Student: The surface this nanobody covers is mostly helical, with hydrophobic side chains among charged and polar ones. It belongs to an XRE family transcriptional regulator from Capnocytophaga.

The target is: MIQAHTIQVNLKPEIIAQIDDTAIAHLHIKTSENTSTLKKWMRYGSEKLTHYSFLIALSEVFSLPVEELVEVHRS

The starting binder is: EVQLVESGGGLVQPGGSLTLSCAASGFTVSSYLMAWYRQAPGKKRELVAGINTYGKPGYADSVKGRFTISRDNAKNSVYLQMNSLRAEDTAVYYCAAFKYARSVSEKREEYWGQGTLVTVSS

Modelled complex:
């Protein structure tokens, strides 16, 4: 039996800090999400920030592999 | 010294075509996220097209199917082919280069050109 209690995936603080208006504009193009929606995700948080499709979009904007964008916490 | 120099702007009639060029120096374009932005009078600057380090392009909905971004690594240049131009495409077009930091110890890089004016008028 594989036991996985809780795996929490969050964007690294230094990645979040770099998501400025320019990054939001590129994410808008990559994800088709409105820029206002993306800004709300950044300001208030959202489970969508760790959806694989979003992480791929962010990886393409930052030119960094997905594993360099996130921190993984196991409990 | 890092420079981005745009050229190719001008006056064109609706339905016409223009090619914008962005020559880069001081860095290698294939190592940066390269983008074209535009700013019309009284409006916020907006992303038009981008091309990432993997060579994958992306476009704003307003230009998709009409504009094409490309990169020539040998000439260290990025291009924007603009077809089927409309009056609403009138703007100053800027080339930009971005390199995001991997860690807090790295400095994020952001460079902008001077802009080239595109006027679409009948």
């Amino acid at each position: 039996m594989i036991q996985a209690h809780t795996i929490q995936v969050n964007l690294k603080p230094e990645i979040i800090a770099q998501i400025d208006d320019t990054a939001i504009a590129h994410l808008h193009i990559k994800t088709s999400e409105n820029t206002s929606t993306l800004k709300k995700w950044m300001r208030y948080g959202s489970e969508k920030l760790t959806h694989y499709s979003f992480l791929i979009a962010l990886s393409e904007v930052f030119s960094l592999p997905v594993e360099e964008l996130v921190e993984v916490h196991r409990s | 010294e890092v420079q981005l120099v745009e050229s190719g702007g001008g006056l064109v009639q609706p339905g016409g075509s223009l090619t914008l060029s962005c020559a880069a120096s001081g860095f290698t374009v294939s190592s940066y996220l390269m983008a074209w932005y535009r700013q019309a009078p009284g409006k916020k600057r907006e992303l038009v097209a981008g091309i990432n380090t993997y060579g994958k392009p992306g476009y704003a909905d307003s230009v998709k199917g009409r504009f094409t971004i490309s990169r020539d690594n040998a000439k260290n240049s990025v291009y924007l082919q603009m077809n089927s131009l409309r009056a609403e495409d009138t703007a100053v077009y800027y080339c930009a280069a971005f390199k995001y930091a991997r860690s807090v110890s790295e400095k994020r890089e952001e460079y902008w050109g001077q802009g080239t004016l595109v006027t679409v008028s009948s």

Tutor: All structures and binding effects here are computed, and none has been tested experimentally. Numbering runs sequentially along each chain, with no antibody scheme. Each mutant of the binder is compared with the reference, the best design so far.

Student: True or false: L33W+E110Y and the reference are predicted to bind about equally?

Tutor: False; the mutant is predicted to bind far worse. In the binder, CDR1's Leu33 rests against target His26 and Val61, while CDR3's Glu110 lies near the like-charged target Asp20. The mutant cannot be placed reliably. Tryptophan may be too bulky, but either mutation could be responsible.

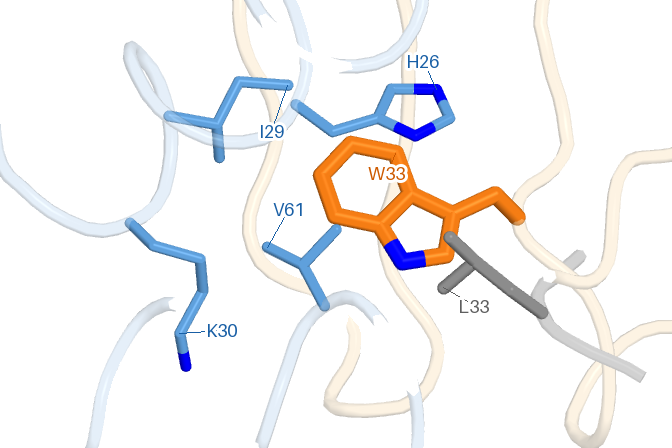
L33W is shown with the old side chain gray, the new one orange, and target His26, Ile29, Lys30 and Val61 blue. Each close-up shows one of several predicted models, with close polar atoms joined by dashes; only those that persist from model to model count as bonds in the text.

Student: What affinity change is expected for L33F+T53A?

Tutor: An increase, and both mutations enter the reference. Binder Phe33 keeps leucine's partners, while Ala53 in CDR2 gives up threonine's hydrogen bond to target Ser63. Binder Asn52 gains a hydrogen bond to the target's Glu60 backbone and binder Phe98 meets target His26, though binder Arg102 loses its salt bridge to target Glu68. The loops may settle more favorably overall.

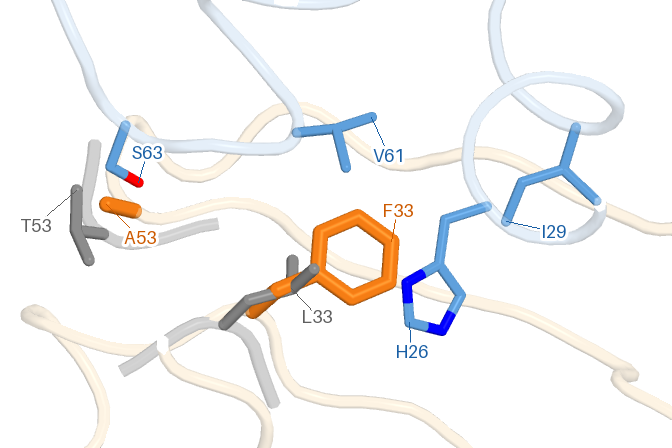
L33F+T53A is shown with target His26, Ile29, Val61 and Ser63.

Student: Is Y100F modeled as a stronger binder than the reference, or a weaker one?

Tutor: A much weaker one. Either ring at this CDR3 position nestles among target Gln18, Ala23, Val61 and Phe62, but only tyrosine has a hydroxyl to hydrogen-bond with target His26. That polar group appears to matter greatly.

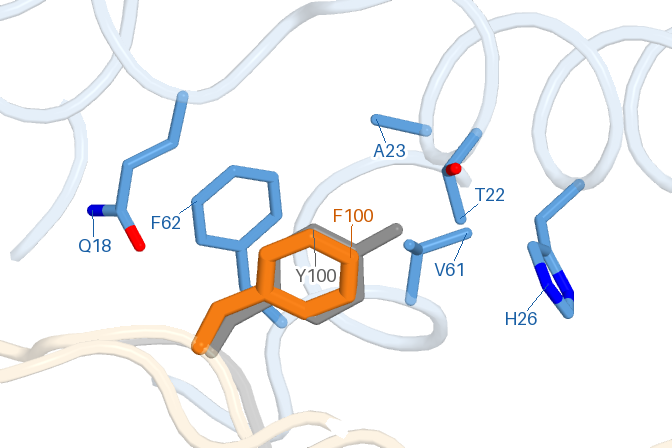
Y100F is shown among target Gln18, Ala23, His26, Val61 and Phe62.

Student: K56N+R108L leaves predicted binding about the same. True or false?

Tutor: False; it falls sharply, with no dependable pose. The binder's Lys56 in CDR2 and Arg108 in CDR3 form salt bridges with target Glu60 and Asp20, respectively. Neutral replacements can make neither, though their separate costs are unknown.

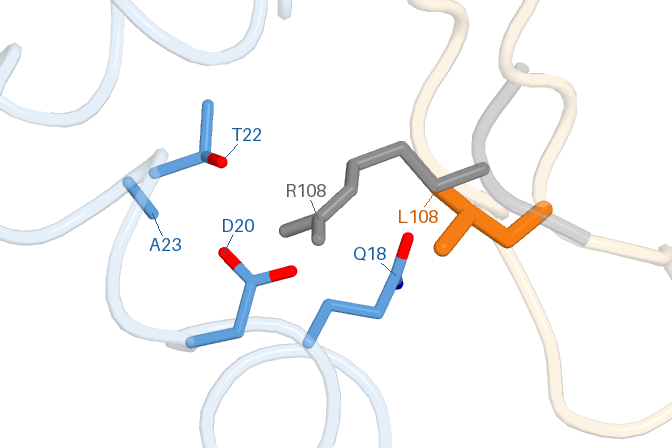
R108L is shown beside target Gln18, Asp20, Thr22 and Ala23.

Student: How is R108H expected to change affinity?

Tutor: By a large decrease. Arginine pairs with target Asp20 and hydrogen-bonds to the target's Gln18 backbone. Histidine only grazes that glutamine, and the binder shifts. Shorter and mostly uncharged, it probably cannot anchor the loop.

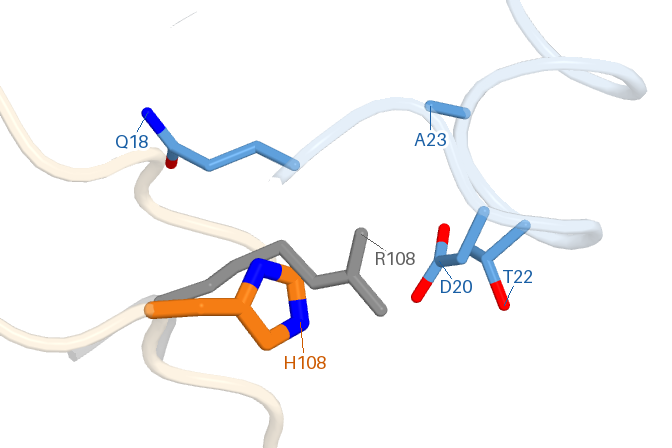
R108H is shown near target Gln18 and Asp20.

Student: Is Y59I+R108Y predicted to be stronger or weaker?

Tutor: Far weaker, and its placement is uncertain. Binder Tyr59 in CDR2 only brushes target Ile29, so losing the arginine's salt bridge is the likelier cause, although this pair cannot establish that.

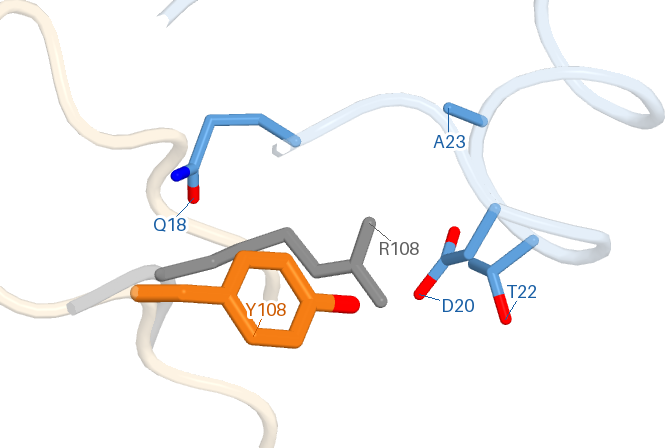
R108Y is shown with target Gln18, Asp20, Thr22 and Ala23.

Student: Suppose I claim that G50R+R102G matches the reference in modeled affinity.

Tutor: That is false; it comes out far worse, without a trustworthy pose. Binder Gly50 in CDR2 lies just within reach of target Ile29, where arginine might not fit. Binder Arg102 in CDR3 leans on target Leu64, and glycine removes that side chain. Either could hurt.

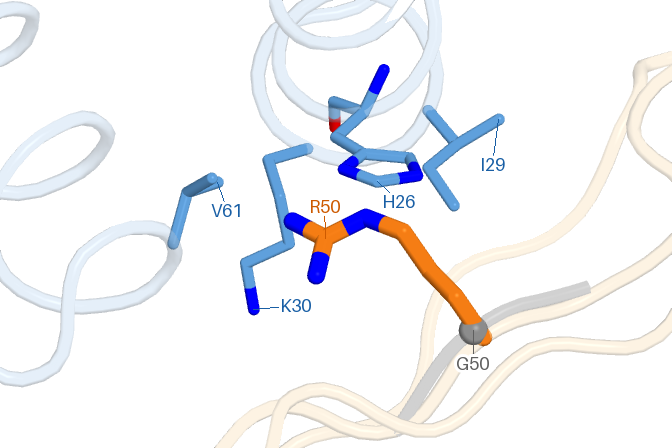
G50R, laid onto the reference's pose, is shown with target His26, Ile29, Lys30 and Val61.

Student: What is the expected affinity change for P57T+Y100M?

Tutor: A steep drop. Binder Pro57 in CDR2 hardly meets target Lys30, though it may stiffen its loop. Methionine lacks the ring and hydroxyl of binder Tyr100, a plausible cause, but there is no reliable pose to check.

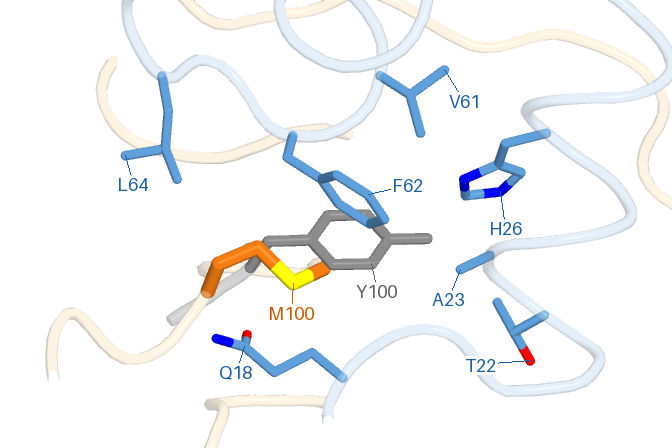
Y100M is shown among target Gln18, Ala23, His26, Val61 and Phe62.

Student: Which describes A101R in the predictions, stronger or weaker?

Tutor: Neither; it is about equivalent and is not kept. This CDR3 position hydrogen-bonds to target Gln18 through its backbone in both designs, which may explain the tolerance. Binder Arg102 regains its salt bridge to target Glu68, without evident benefit.

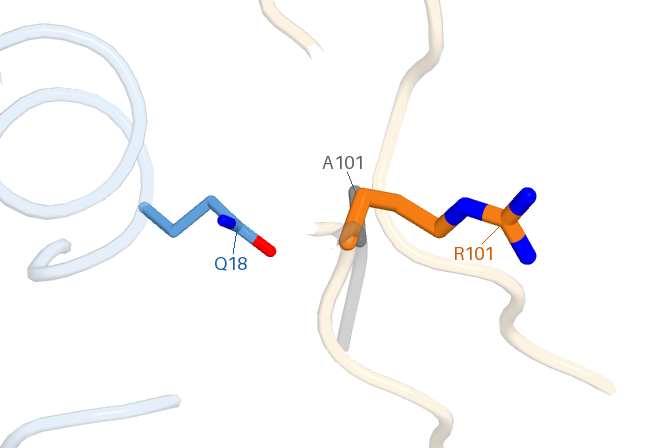
A101R is shown beside target Gln18.

Student: True or false: G50M+Y100E is computed to bind about as well as the reference?

Tutor: False; computed binding is much poorer, and no clear pose emerges. Methionine adds bulk near target Ile29, while glutamate puts a charge where tyrosine meets the hydrophobic target Val61 and Phe62. Both are plausible liabilities.

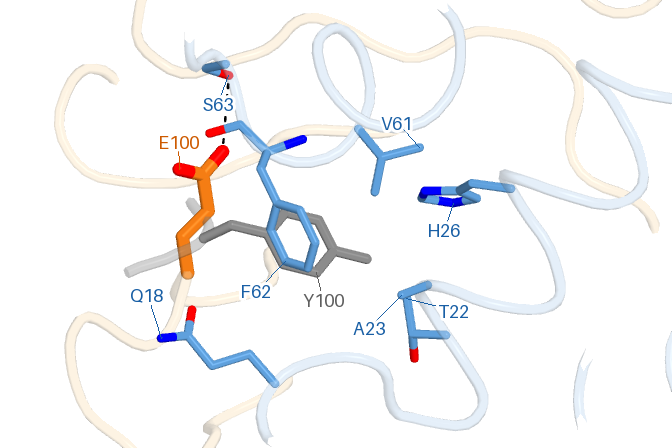
Y100E is shown with target Gln18, His26, Val61 and Phe62.

Student: What happens to expected affinity with Y100M+R102K?

Tutor: It decreases greatly, and the new contacts are uncertain. Lysine preserves the charge of binder Arg102, which lies against target Leu64, so suspicion falls again on losing binder Tyr100, though the effects are not separated.

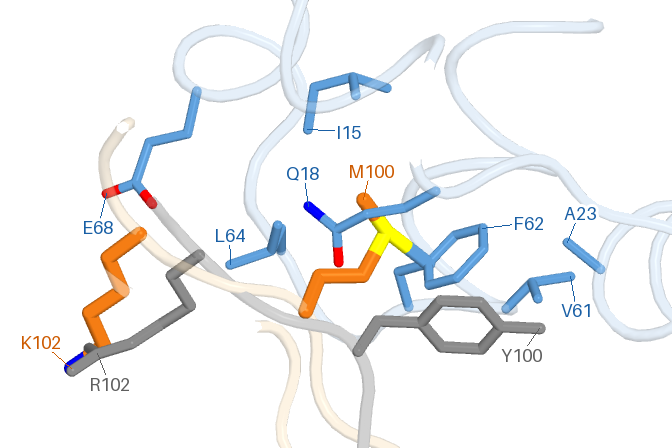
Y100M+R102K is shown with target Gln18, Val61, Phe62, Leu64 and Glu68.

Student: Does F33L give a stronger or a weaker predicted binder?

Tutor: Neither, so the reference keeps Phe33. Both side chains touch target His26 and Val61. Binder Tyr54 gains a hydrogen bond to the target's Ser63 backbone, perhaps offsetting lost CDR3 interactions with target His26 and Gln18, including the hydrogen bond from binder Tyr100. This mutant is simply the start plus T53A, suggesting that T53A supplies most of the earlier gain.

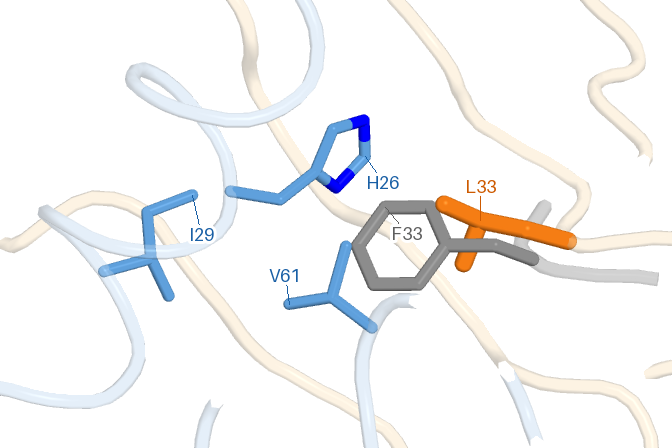
F33L is shown against target His26, Ile29 and Val61.

Student: R108Y alone leaves modeled binding roughly unchanged. Is that true?

Tutor: No; it is far worse, with no convincing placement. The loss therefore does not require Y59I. Tyrosine can donate a hydrogen bond, but target Asp20 seems to call for a positive partner.

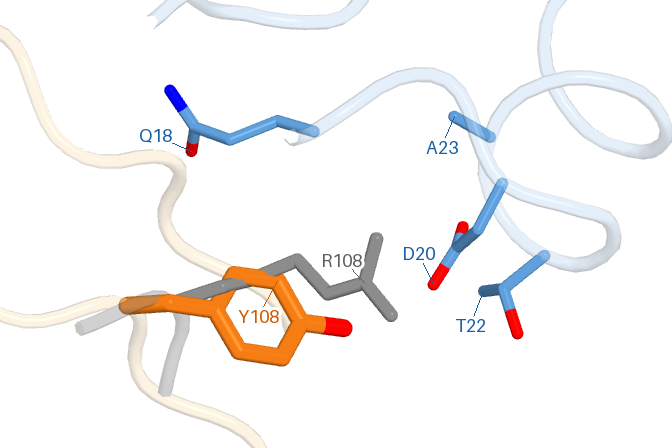
R108Y is shown near target Gln18 and Asp20.

Student: What change in affinity is expected from N52D?

Tutor: A large increase, making this the reference. In CDR2, asparagine's hydrogen bond to the target's Glu60 backbone gives way to a salt bridge from aspartate to target Lys30. That pairing apparently outweighs both the nearby negative charge of target Glu60 and the loss of binder Arg108's hydrogen bond to target Gln18.

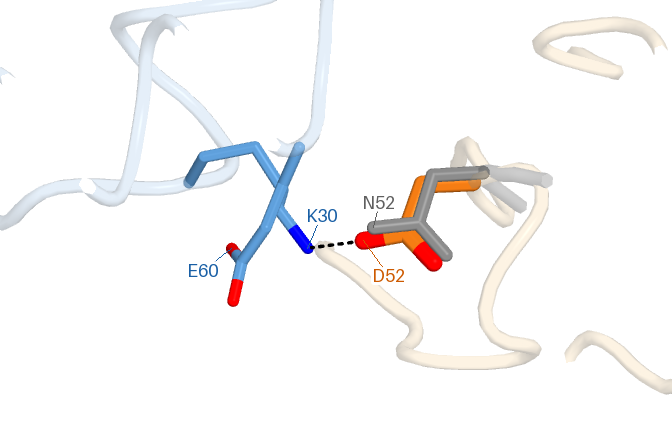
N52D is shown with target Lys30 and Glu60.

Student: Against that reference, is D52I predicted to be stronger or weaker?

Tutor: Weaker. Isoleucine contacts target Glu60 and Val61 but cannot pair with target Lys30, and binder Lys56 also loses its salt bridge to target Glu60. Hydrophobic contact seems a poor exchange for those charge pairs.

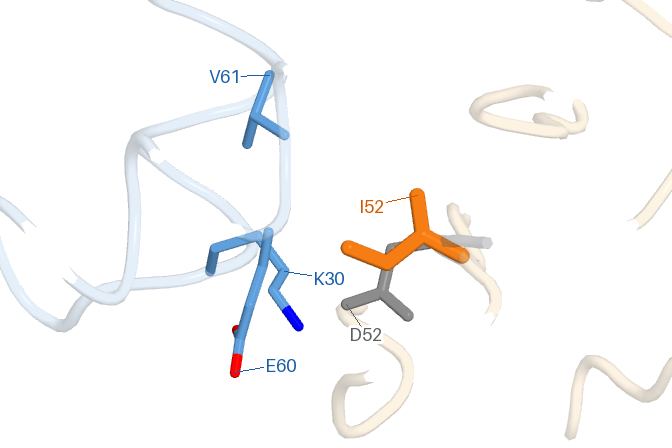
D52I is shown beside target Lys30, Glu60 and Val61.

Student: True or false: D52H about equals the reference in predicted binding?

Tutor: False; it is worse. Histidine finds a hydrogen bond to target Ser63, but the same two salt bridges disappear, again pointing to the value of aspartate's charge.

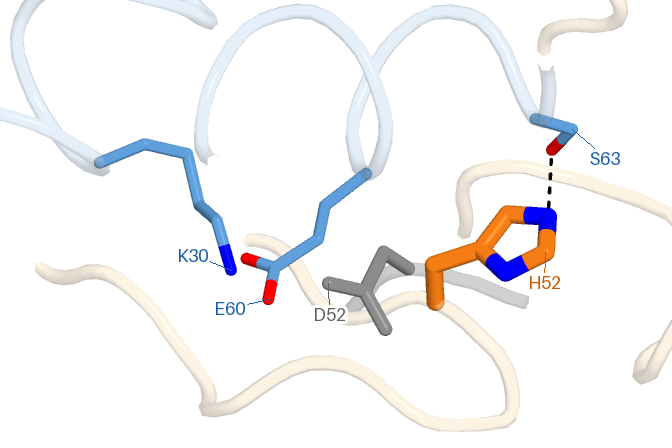
D52H is shown with target Lys30, Glu60 and Ser63.

Student: What is the expected effect of F98L on affinity?

Tutor: A decrease. Binder Phe98 in CDR3 spans target Thr22 and His26, whereas leucine reaches only the histidine. Binder Lys56 loses a backbone hydrogen bond to target Lys30, and binder Arg108 trades contact with target Thr22 for a hydrogen bond to target Gln18. The broader ring probably fills this spot better.

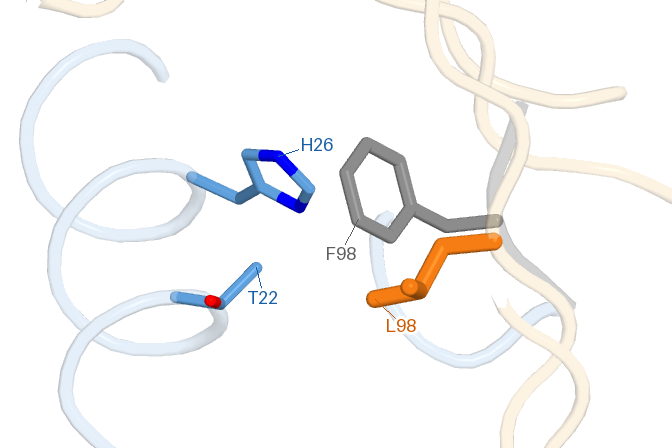
F98L is shown against target Thr22 and His26.

Student: Which design comes out best overall?

Tutor: The one carrying L33F+N52D+T53A. It is predicted to bind far better than the start, with a confidently modeled interface.

Its sequence is: EVQLVESGGGLVQPGGSLTLSCAASGFTVSSYFMAWYRQAPGKKRELVAGIDAYGKPGYADSVKGRFTISRDNAKNSVYLQMNSLRAEDTAVYYCAAFKYARSVSEKREEYWGQGTLVTVSS

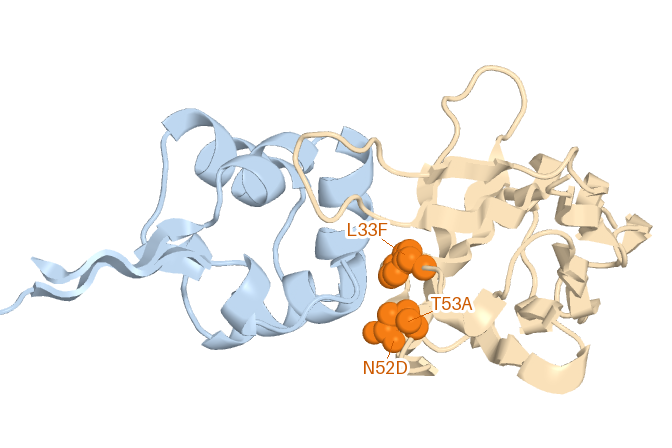
The whole final complex is shown with the target pale blue, the binder pale orange, and side chains that differ from the start as orange spheres.

Student: So what does this target want from a binder?

Tutor: The predictions favor a hydrophobic center flanked by complementary charges. In the center, binder Tyr100 offers a ring to target Val61 and Phe62 and a hydroxyl to target His26, while binder Phe98 covers target Thr22 and His26. Binder position 33 accepts leucine or phenylalanine.

Around them, binder Arg108 pairs with target Asp20, and binder Asp52 with target Lys30. Binder Lys56 pairs with target Glu60, although its own contribution is not isolated. Alanine seems preferable to threonine at binder position 53, and position 101, which binds through its backbone, tolerates arginine.

The predictions argue against replacing the binder's Tyr100 or Arg108, removing the charge of its Asp52, or shrinking its Phe98. Tryptophan at binder position 33 and large side chains at 50 are also suspect, though they appear only alongside other mutations.